Target, a HEPN domain-containing protein from Acinetobacter: MDVQDFYTVAKNLHDANTEKDEAINRTVVGRAYYAVYLATRDWIDQRFSTEIEEAEGNSHEKYTNCLSVLQRKHMDLALSRFSRELKTLKAQRHFADYNVDKNDQQTHISTQAALLQGKKLLDDLDILKQKYP
Starting binder, a 66-residue minibinder: SREEKIRSEMELVIQDVVDHRAKLFKQHAKKNGGKVSKEEEEAGRKKVYKIRKMKGKPVIEEELKQ

Backbone model:
Amino acid sequence: MDVQDFYTVAKNLHDANTEKDEAINRTVVGRAYYAVYLATRDWIDQRFSTEIEEAEGNSHEKYTNCLSVLQRKHMDLALSRFSRELKTLKAQRHFADYNVDKNDQQTHISTQAALLQGKKLLDDLDILKQKYP
Amino acid sequence: SREEKIRSEMELVIQDVVDHRAKLFKQHAKKNGGKVSKEEEEAGRKKVYKIRKMKGKPVIEEELKQ
């Protein structure tokens, strides 16, 4: 199962959401982020193994910390943009997982936005892989 | 197999939906003084998702229970 399969499963769940179920919306956001996280993890582990071993934090935090170091080290706008947008999607996932006490008028979770952001991040990652072979 | 791994991921995703629904149910109960109507509880329980083959590929489908 490759990274695109994880993204495709998230999109499949979105497409099955005919009644705009909030539980489905929250799940889709989380799985869109997870697909991008796995792709980023695979790249960082393979290309920047020394930097990730030295990065602070654990699990997801370790990879976002590593990206923050890398974007400053290389002074690369594409890395900076990728790191910022990944953190934004991660924050959307965190909101979807834990912000359950908002009233109905303030709960705005967009699966379409999360899927579009996820797709863009996966595409940008492919470009970054070519830039840092 | 790759299809088997995709089906396993779909099962985890369906379980995530169930878990999110449980969290939302608890929040709605807190807002309503700790009570949830029987209609709301039953509506949440009747949504069922299954994995089907469509054009040789697994997909998630929502079923409406009677």

The binder lies against a mostly helical face of the target. Greasy target residues (Phe6, Val9, Leu13, Ala23, Ile24) sit among charged ones (Asp5, Asp21, Glu22, Arg26, Arg31), with a loop at one edge running through Val100, Asp101, Lys102 and Asn103. In the starting design, the binder's first helix makes most of the contacts. Its Arg2, Glu9, Asp16 and Arg21 form salt bridges with the target's Asp5, Arg31, Arg31 and Asp21, while its Val13, Val17 and Leu24 pack between them. The second helix adds a smaller patch around target Asn12 and Leu13.

Every structure and every verdict on binding here is computed; nothing was measured at the bench. Each variant is built on the reference, the best design so far, which changes only when a variant is predicted to beat it.

What would Arg7Tyr/Leu12Glu/Val17Thr/Gln27Glu do to target engagement?
Result: probably much weaker engagement; the reference stands. In the reference, binder Val17 packs on target Leu13, Ala23, Ile24 and Thr27, and Gln27 lies against Val100 and Asp101. Arg7 has no steady contact and Leu12 only grazes Arg31. The variant can't be placed reliably on the target, so its new contacts are unknown. One plausible factor is Gln27Glu, which brings a negative charge close to Asp101, though the four substitutions can't be separated.

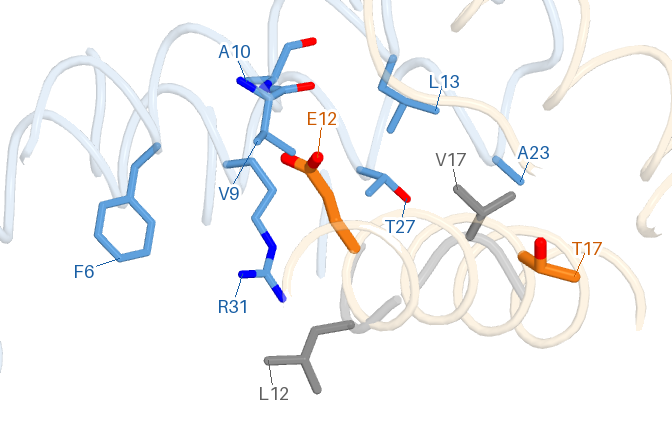
Val17Thr and Leu12Glu near target Leu13, Ala23, Thr27 and Arg31, with the variant laid onto the earlier design's pose; old side chains are gray, new ones orange and target residues blue. These views use one predicted model apiece and draw its polar contacts as dashes; a bond that most other predictions lack is treated as absent in the text.

In what direction, if any, would Lys5Val/Gln27Arg/Lys31Asp/Ile60Asn move binding to the target?
Result: no clear direction; predicted binding stays about where it was, and the reference is kept. Val5 still packs on target Met1 and adds Phe6. Arg27 forms a salt bridge with Glu22 and hydrogen bonds to the backbone of Val100 and Lys102, despite sitting near the like-charged Arg26. Against that, Asn60 loses Ile60's contacts with Asn12 and Leu13, Asp31 touches nothing steadily, and Val13 and Val17 give up some packing. The gains and losses may roughly cancel.

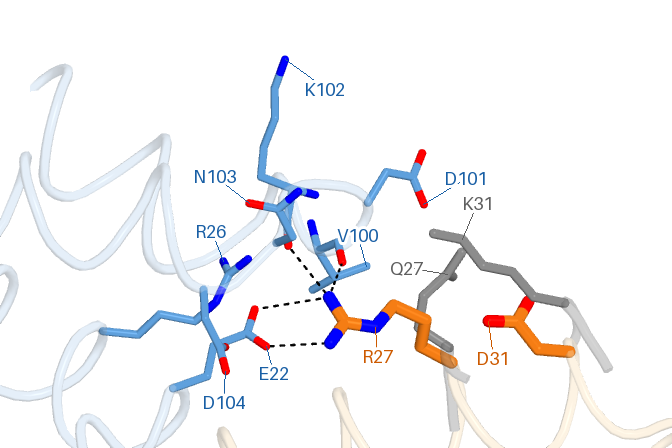
Gln27Arg and Lys31Asp beside target Glu22, Arg26, Val100, Asp101 and Lys102.

Does the Ile60Val variant outperform the reference at predicted binding?
Result: no, it is expected to underperform, and the reference stays. Ile60, on the second helix, packs on target Leu13, and its backbone hydrogen bonds to Asn12. With valine the model no longer gives a trustworthy placement. Valine is slightly smaller, but asparagine at this position was tolerated in the previous variant, so lost packing alone doesn't explain the drop.

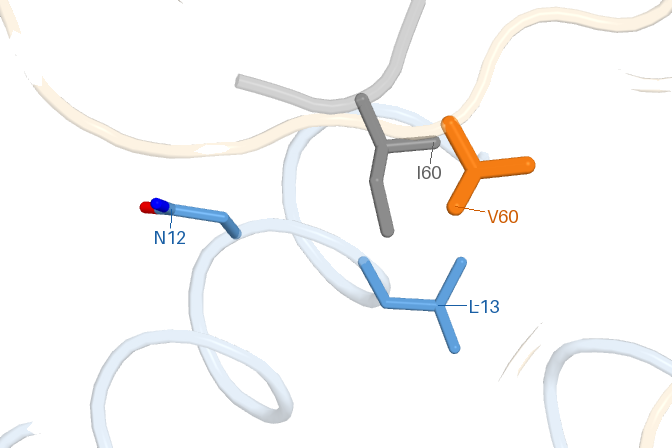
Ile60Val near target Asn12 and Leu13.

What is the predicted binding outcome of Gln27Arg/Glu42Ala/Glu63Val?
Result: an improvement, so all three substitutions carry forward into a new reference. The contacts don't explain it well. Gln27 packed on Val100 and Asp101 and hydrogen bonded to the backbone of Asp101; Arg27 is now listed only against Val100. Positions 42 and 63 touch no target residue before or after, and Val59 and Ile60 lose their contacts with Asn12. Arginine's positive charge may suit the neighborhood of Asp101, but no variant isolates it.

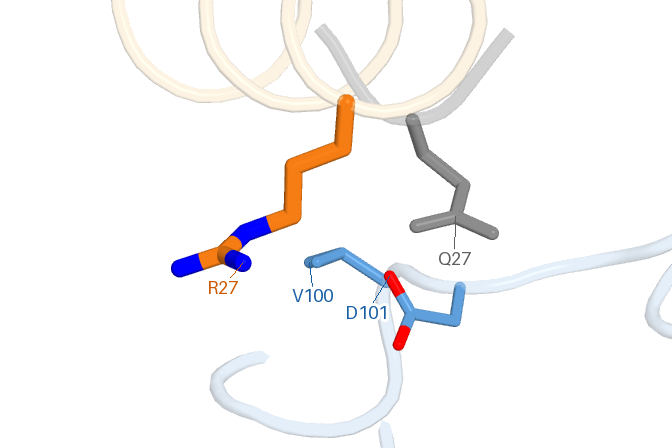
Gln27Arg beside target Val100 and Asp101.

Would one anticipate the Lys5Tyr/Glu9Asp/Val13Gly/Asp16Glu variant to bind the target less well than the reference?
Result: yes, its predicted binding is far weaker, and the reference is unchanged. These positions all sit on the first helix. Lys5 packs on Met1; Glu9 packs on Met1, Phe6 and Val9 and pairs with Arg31; Val13 packs on Val9, Leu13 and Arg31; Asp16 also pairs with Arg31. The variant has no dependable modelled pose. Val13Gly removes a whole side chain from the packed center, which probably contributes, but the blame can't be divided.

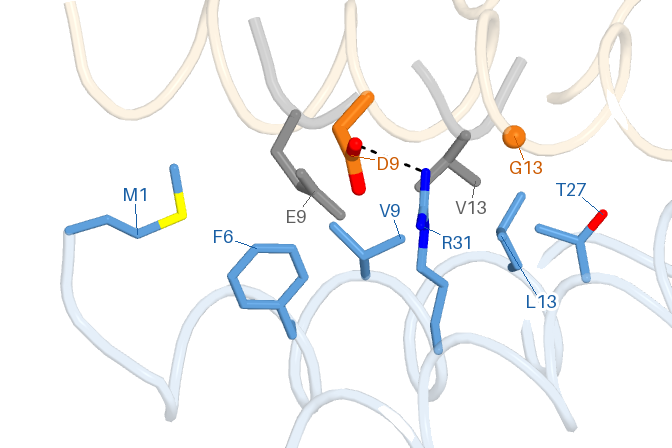
Glu9Asp and Val13Gly near target Met1, Phe6, Val9, Leu13 and Arg31.

Does Arg2Lys/Met10Ile/His20Asp/Arg27Gln strengthen the predicted binding of the binder to the target?
Result: no, binding is predicted to get much weaker, and the reference holds. Arg2 forms a salt bridge with Asp5, Met10 packs on Val9, His20 packs on Ala23, Arg26 and Thr27, and Arg27 packs on Val100. The model finds no reliable arrangement for the replacements. Arg2Lys and Met10Ile are mild changes on paper, and Gln27 was already present in the starting design, so the contacts leave the size of the fall unexplained.

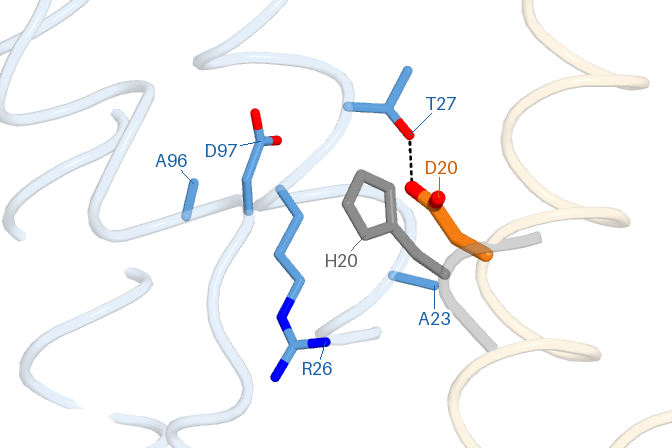
His20Asp near target Ala23, Arg26, Thr27 and Asp97.

What would Arg2Asn/Arg27Asp/Glu40Lys/Pro58Val do to target engagement?
Result: probably much weaker engagement, with no change of reference. Arg2 loses the positive charge that pairs with target Asp5, and position 27 swaps a positive charge for a negative one near Asp101. Glu40 has no steady target contact, and Pro58 only brushes Asn12. The variant's pose is too uncertain to read. Unfavorable charge at positions 2 and 27 is a reasonable suspicion, not an isolated cause.

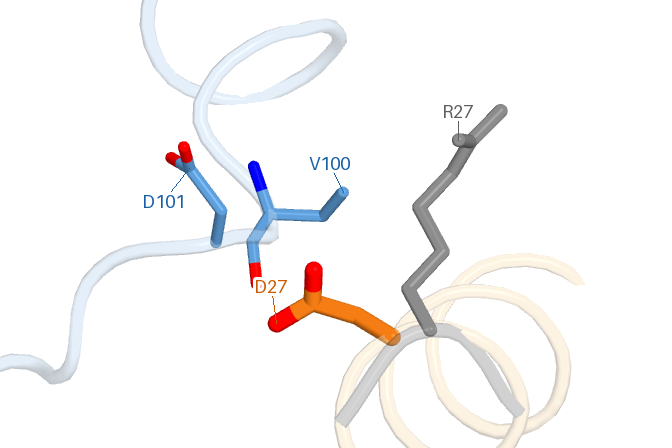
Arg27Asp beside target Val100 and Asp101.

In what direction, if any, would Met10Ile/Val13Glu/His20Arg/Pro58Gln move binding to the target?
Result: sharply downward, by prediction; the reference remains. Met10 and Val13 both pack on target Val9, with Val13 also reaching Leu13 and Arg31, while His20 covers Ala23, Arg26 and Thr27. Again no placement can be trusted. Val13Glu sets a charged side chain against greasy Val9 and Leu13, which may be costly, though three other substitutions came with it.

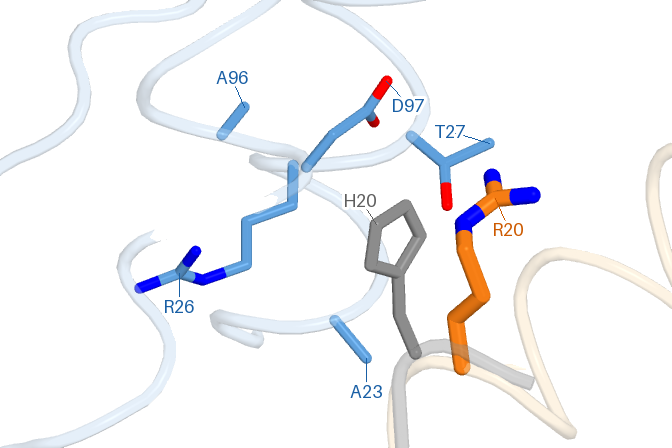
His20Arg near target Ala23, Arg26, Thr27 and Asp97, with the variant laid onto the earlier design's pose.

Does the Lys5Pro/Glu9Asp/Asp16Pro/Val17Arg variant outperform the reference at predicted binding?
Result: no, it is expected to underperform badly, and the reference stays. The substitutions hit contacts with Met1 (Lys5), Met1, Phe6, Val9 and Arg31 (Glu9), Arg31 again (Asp16), and the Leu13, Ala23, Ile24 and Thr27 surface (Val17). No credible complex emerges from the model. Proline disrupts helices, and two prolines in the helix that holds most of the interface probably hurt, but their share is unknown.

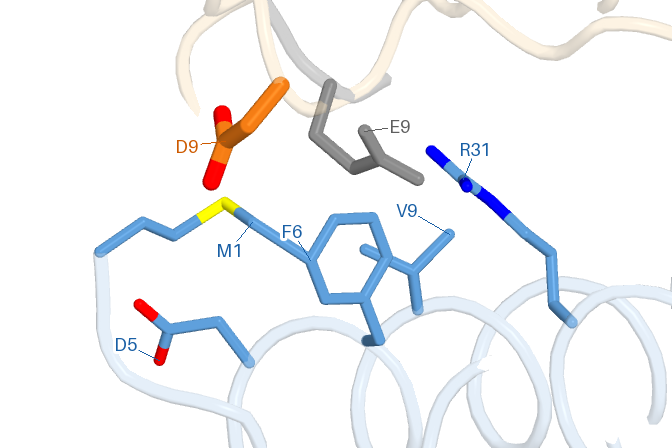
Glu9Asp near target Met1, Phe6, Val9 and Arg31.

What is the predicted binding outcome of Asp16Thr/His28Asp/Glu40Gln/Val59His?
Result: no meaningful shift, so the reference is kept. Asp16 gives up its salt bridge with target Arg31, and Thr16 packs on Thr27 instead. Positions 28 and 40 have no steady target contact either way, and His59 loses a slight touch on Asn12. Elsewhere, Val13 no longer packs on Val9, nor Tyr49 on Ile24. The new Thr16 contact may partly make up for the lost charge pair.

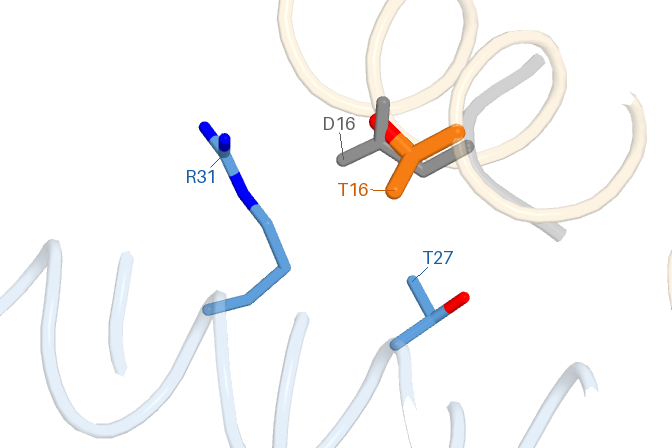
Asp16Thr beside target Thr27 and Arg31.

Would one anticipate the Ile6Gly/Val13Ile/Ile60Ala variant to bind the target less well than the reference?
Result: yes, a large drop in predicted binding is anticipated, and the reference is unchanged. Ile6 packs on target Met1 and Asp5, Val13 on Val9, Leu13 and Arg31, while Ile60 merely skims Leu13 and Ala16. The modelled pose is unreliable. Ile6Gly strips away a packing side chain and adds flexibility to the helix, a likely contributor among the three.

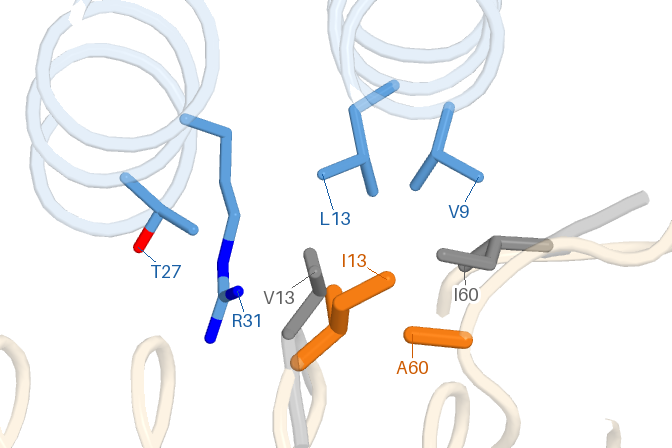
Val13Ile and Ile60Ala near target Val9, Leu13, Thr27 and Arg31.

Does Ile6Met/Val13Tyr/Asp16Asn strengthen the predicted binding of the binder to the target?
Result: no, binding is predicted to get much weaker; the reference stands. Ile6 packs on Met1 and Asp5, Val13 on Val9, Leu13 and Arg31, and Asp16 pairs with Arg31. None of the replacements can be placed with confidence. Losing the charge at 16 is unlikely to be the whole story, since threonine was tolerated there. Tyrosine may simply be too bulky at 13, but that is untested alone.

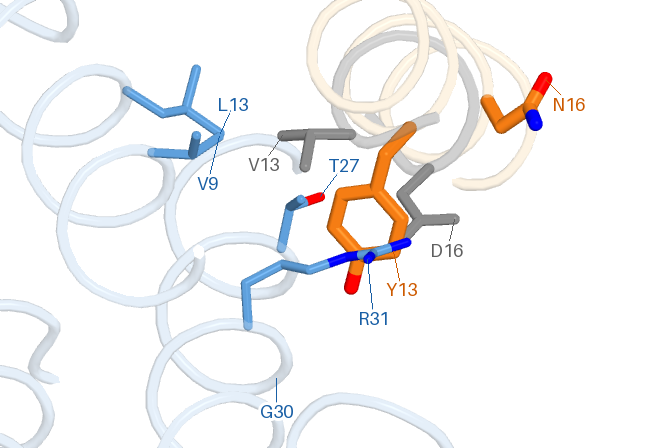
Val13Tyr and Asp16Asn near target Val9, Leu13, Thr27 and Arg31, with the variant laid onto the earlier design's pose.

What would Leu12Asp/Lys31Trp/Glu40Asp do to target engagement?
Result: probably no change in engagement, and the reference is retained. Asp12 grazes target Arg31 much as Leu12 did. Trp31 lightly touches Asp101 and Asn103, where Lys31 touched only Asp101, and position 40 stays clear of the target. Neighboring Lys30 picks up a salt bridge with Asp101. The substitutions fall where contact is slight or absent, which probably explains the small effect.

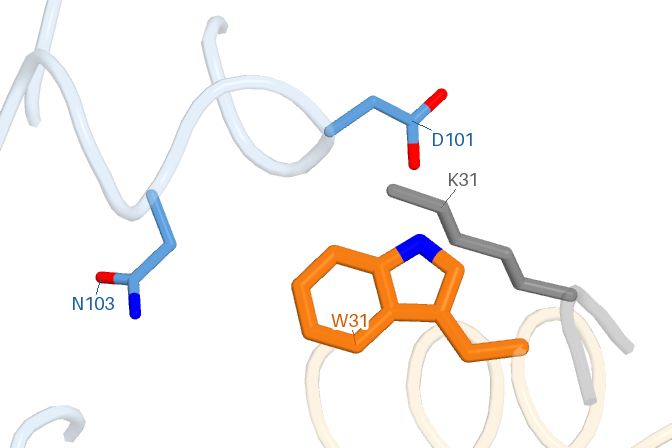
Lys31Trp beside target Asp101 and Asn103, with the old binder laid onto the new pose.

In what direction, if any, would Gly56Ser move binding to the target?
Result: upward, by prediction, and Ser56 joins the reference. Neither glycine nor serine touches the target here, so the effect must be indirect. Nearby on the second helix, Val59 now packs on Asn12, and Val63 on Thr8 and Val9. In exchange, Met10 and Val13 lose contact with Val9, and Tyr49 with Ile24. Serine is less flexible than glycine and may steady this helix. As a single substitution, it owns the predicted gain.

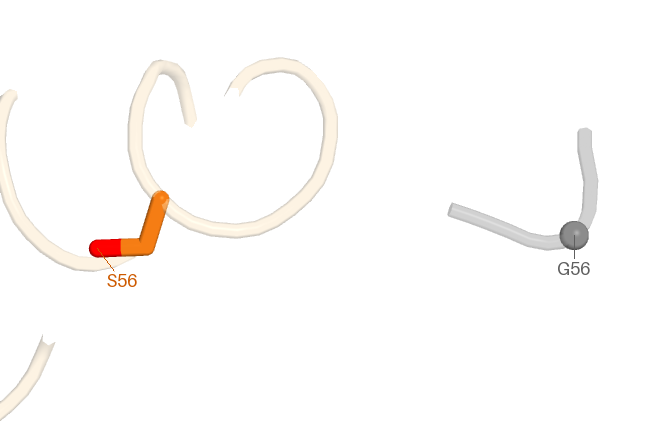
Gly56Ser on the binder's second helix, with the old binder laid onto the new pose and no target residue close enough to draw.

Does the Val17Ile/Arg52Phe/Met54Glu/Val59Ile variant outperform the reference at predicted binding?
Result: yes, it is expected to outperform, and all four substitutions carry forward. Val17 packed on Ala23, Ile24 and Thr27, with a backbone hydrogen bond to Thr27; Ile17 packs on Leu13 and Thr27. Arg52 touched nothing, whereas Phe52 packs on Ile24. Ile59 trades Val9 and Asn12 for Leu13, and position 54 stays out of contact. Ile6 loses Met1, and His20 loses Asp97. Phe52's greasy contact with Ile24 may help, but the credit is shared.

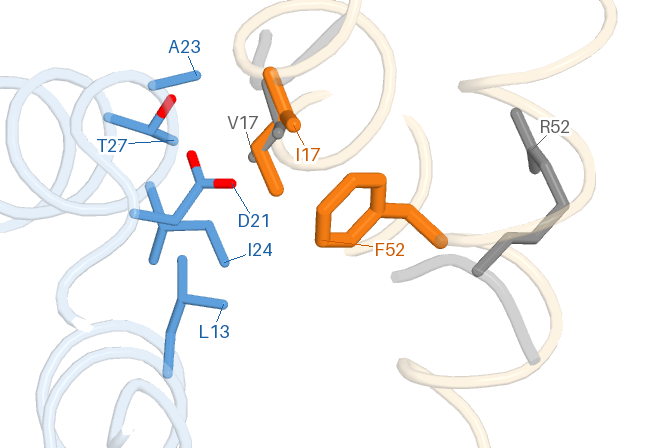
Val17Ile and Arg52Phe near target Leu13, Ala23, Ile24 and Thr27.

What is the predicted binding outcome of Lys5Thr/Leu12Met/Ile60Val/Glu62Ala?
Result: an improvement, and all four substitutions enter the reference. Thr5 packs on Phe6 where Lys5 packed on Met1. Met12 still only grazes Arg31, and Ala62 only grazes Asn12, as their predecessors did. Gln66 gains a hydrogen bond to Asn12, while Ile17 loses Leu13. Ile60Val did poorly alone in the starting design, but here residue 60 no longer touches the target, which may be why valine is acceptable. The contacts don't single out a cause.

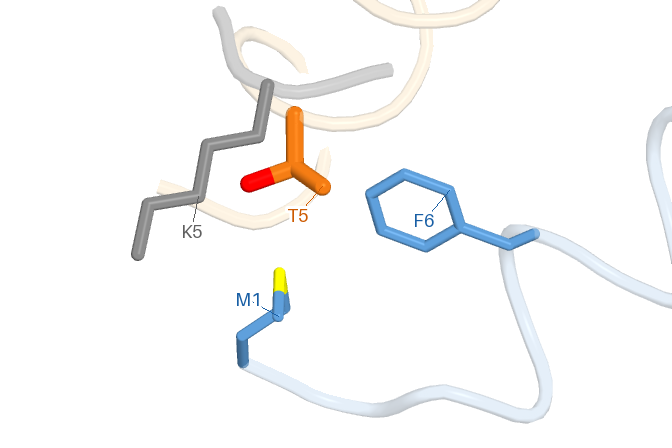
Lys5Thr near target Met1 and Phe6.

This last reference is the best design overall, predicted to bind far better than the starting binder: SREETIRSEMEMVIQDIVDHRAKLFKRHAKKNGGKVSKEEEAAGRKKVYKIFKEKSKPIVEAVLKQ

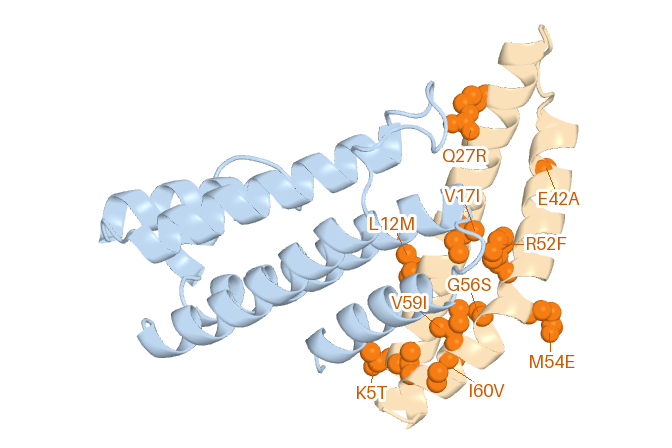
The whole final complex, with the target in pale blue, the binder in pale orange, and side chains that differ from the start as orange spheres.

What does this target want from a binder? The predictions favor a first helix that matches charge at its edges and stays greasy between them. Arg2 faces Asp5, Glu9 faces Arg31, and Arg21 faces Asp21. Variants altering Arg2 or Glu9 all fared far worse in the modelling, though always alongside other substitutions. Position 16 is more forgiving: aspartate pairs with Arg31, yet threonine was tolerated.

Between these, Val13, a hydrophobic residue at 17, and Leu24 cover the surface around Ala23, Ile24, Thr27 and Arg31. Glycine, glutamate, isoleucine and tyrosine at 13 appeared only in failing combinations, as did threonine and arginine at 17, so keeping valine at 13 and isoleucine at 17 is the safer choice. His20 also looks worth keeping. At position 27, arginine is favored: in the final model it pairs with Glu22 and reaches the Val100 to Asn103 loop, while glutamate, aspartate and a return to glutamine all came with large predicted losses.

On the second helix, the predictions favor greasy side chains facing the target: Phe52 on Ile24, Ile59 on Asn12, Leu13 and Ala16, and Val63 on Thr8, Val9 and Asn12. Ser56 supports them without touching the target. Position 60 depends on its surroundings, so a substitution rejected early can be worth retrying later.

What to avoid, with the doubt that bundled substitutions leave: proline or glycine within the first helix, negative charge at 27 near Asp101, and charged side chains at 13 or 17, where the target offers mainly greasy contacts.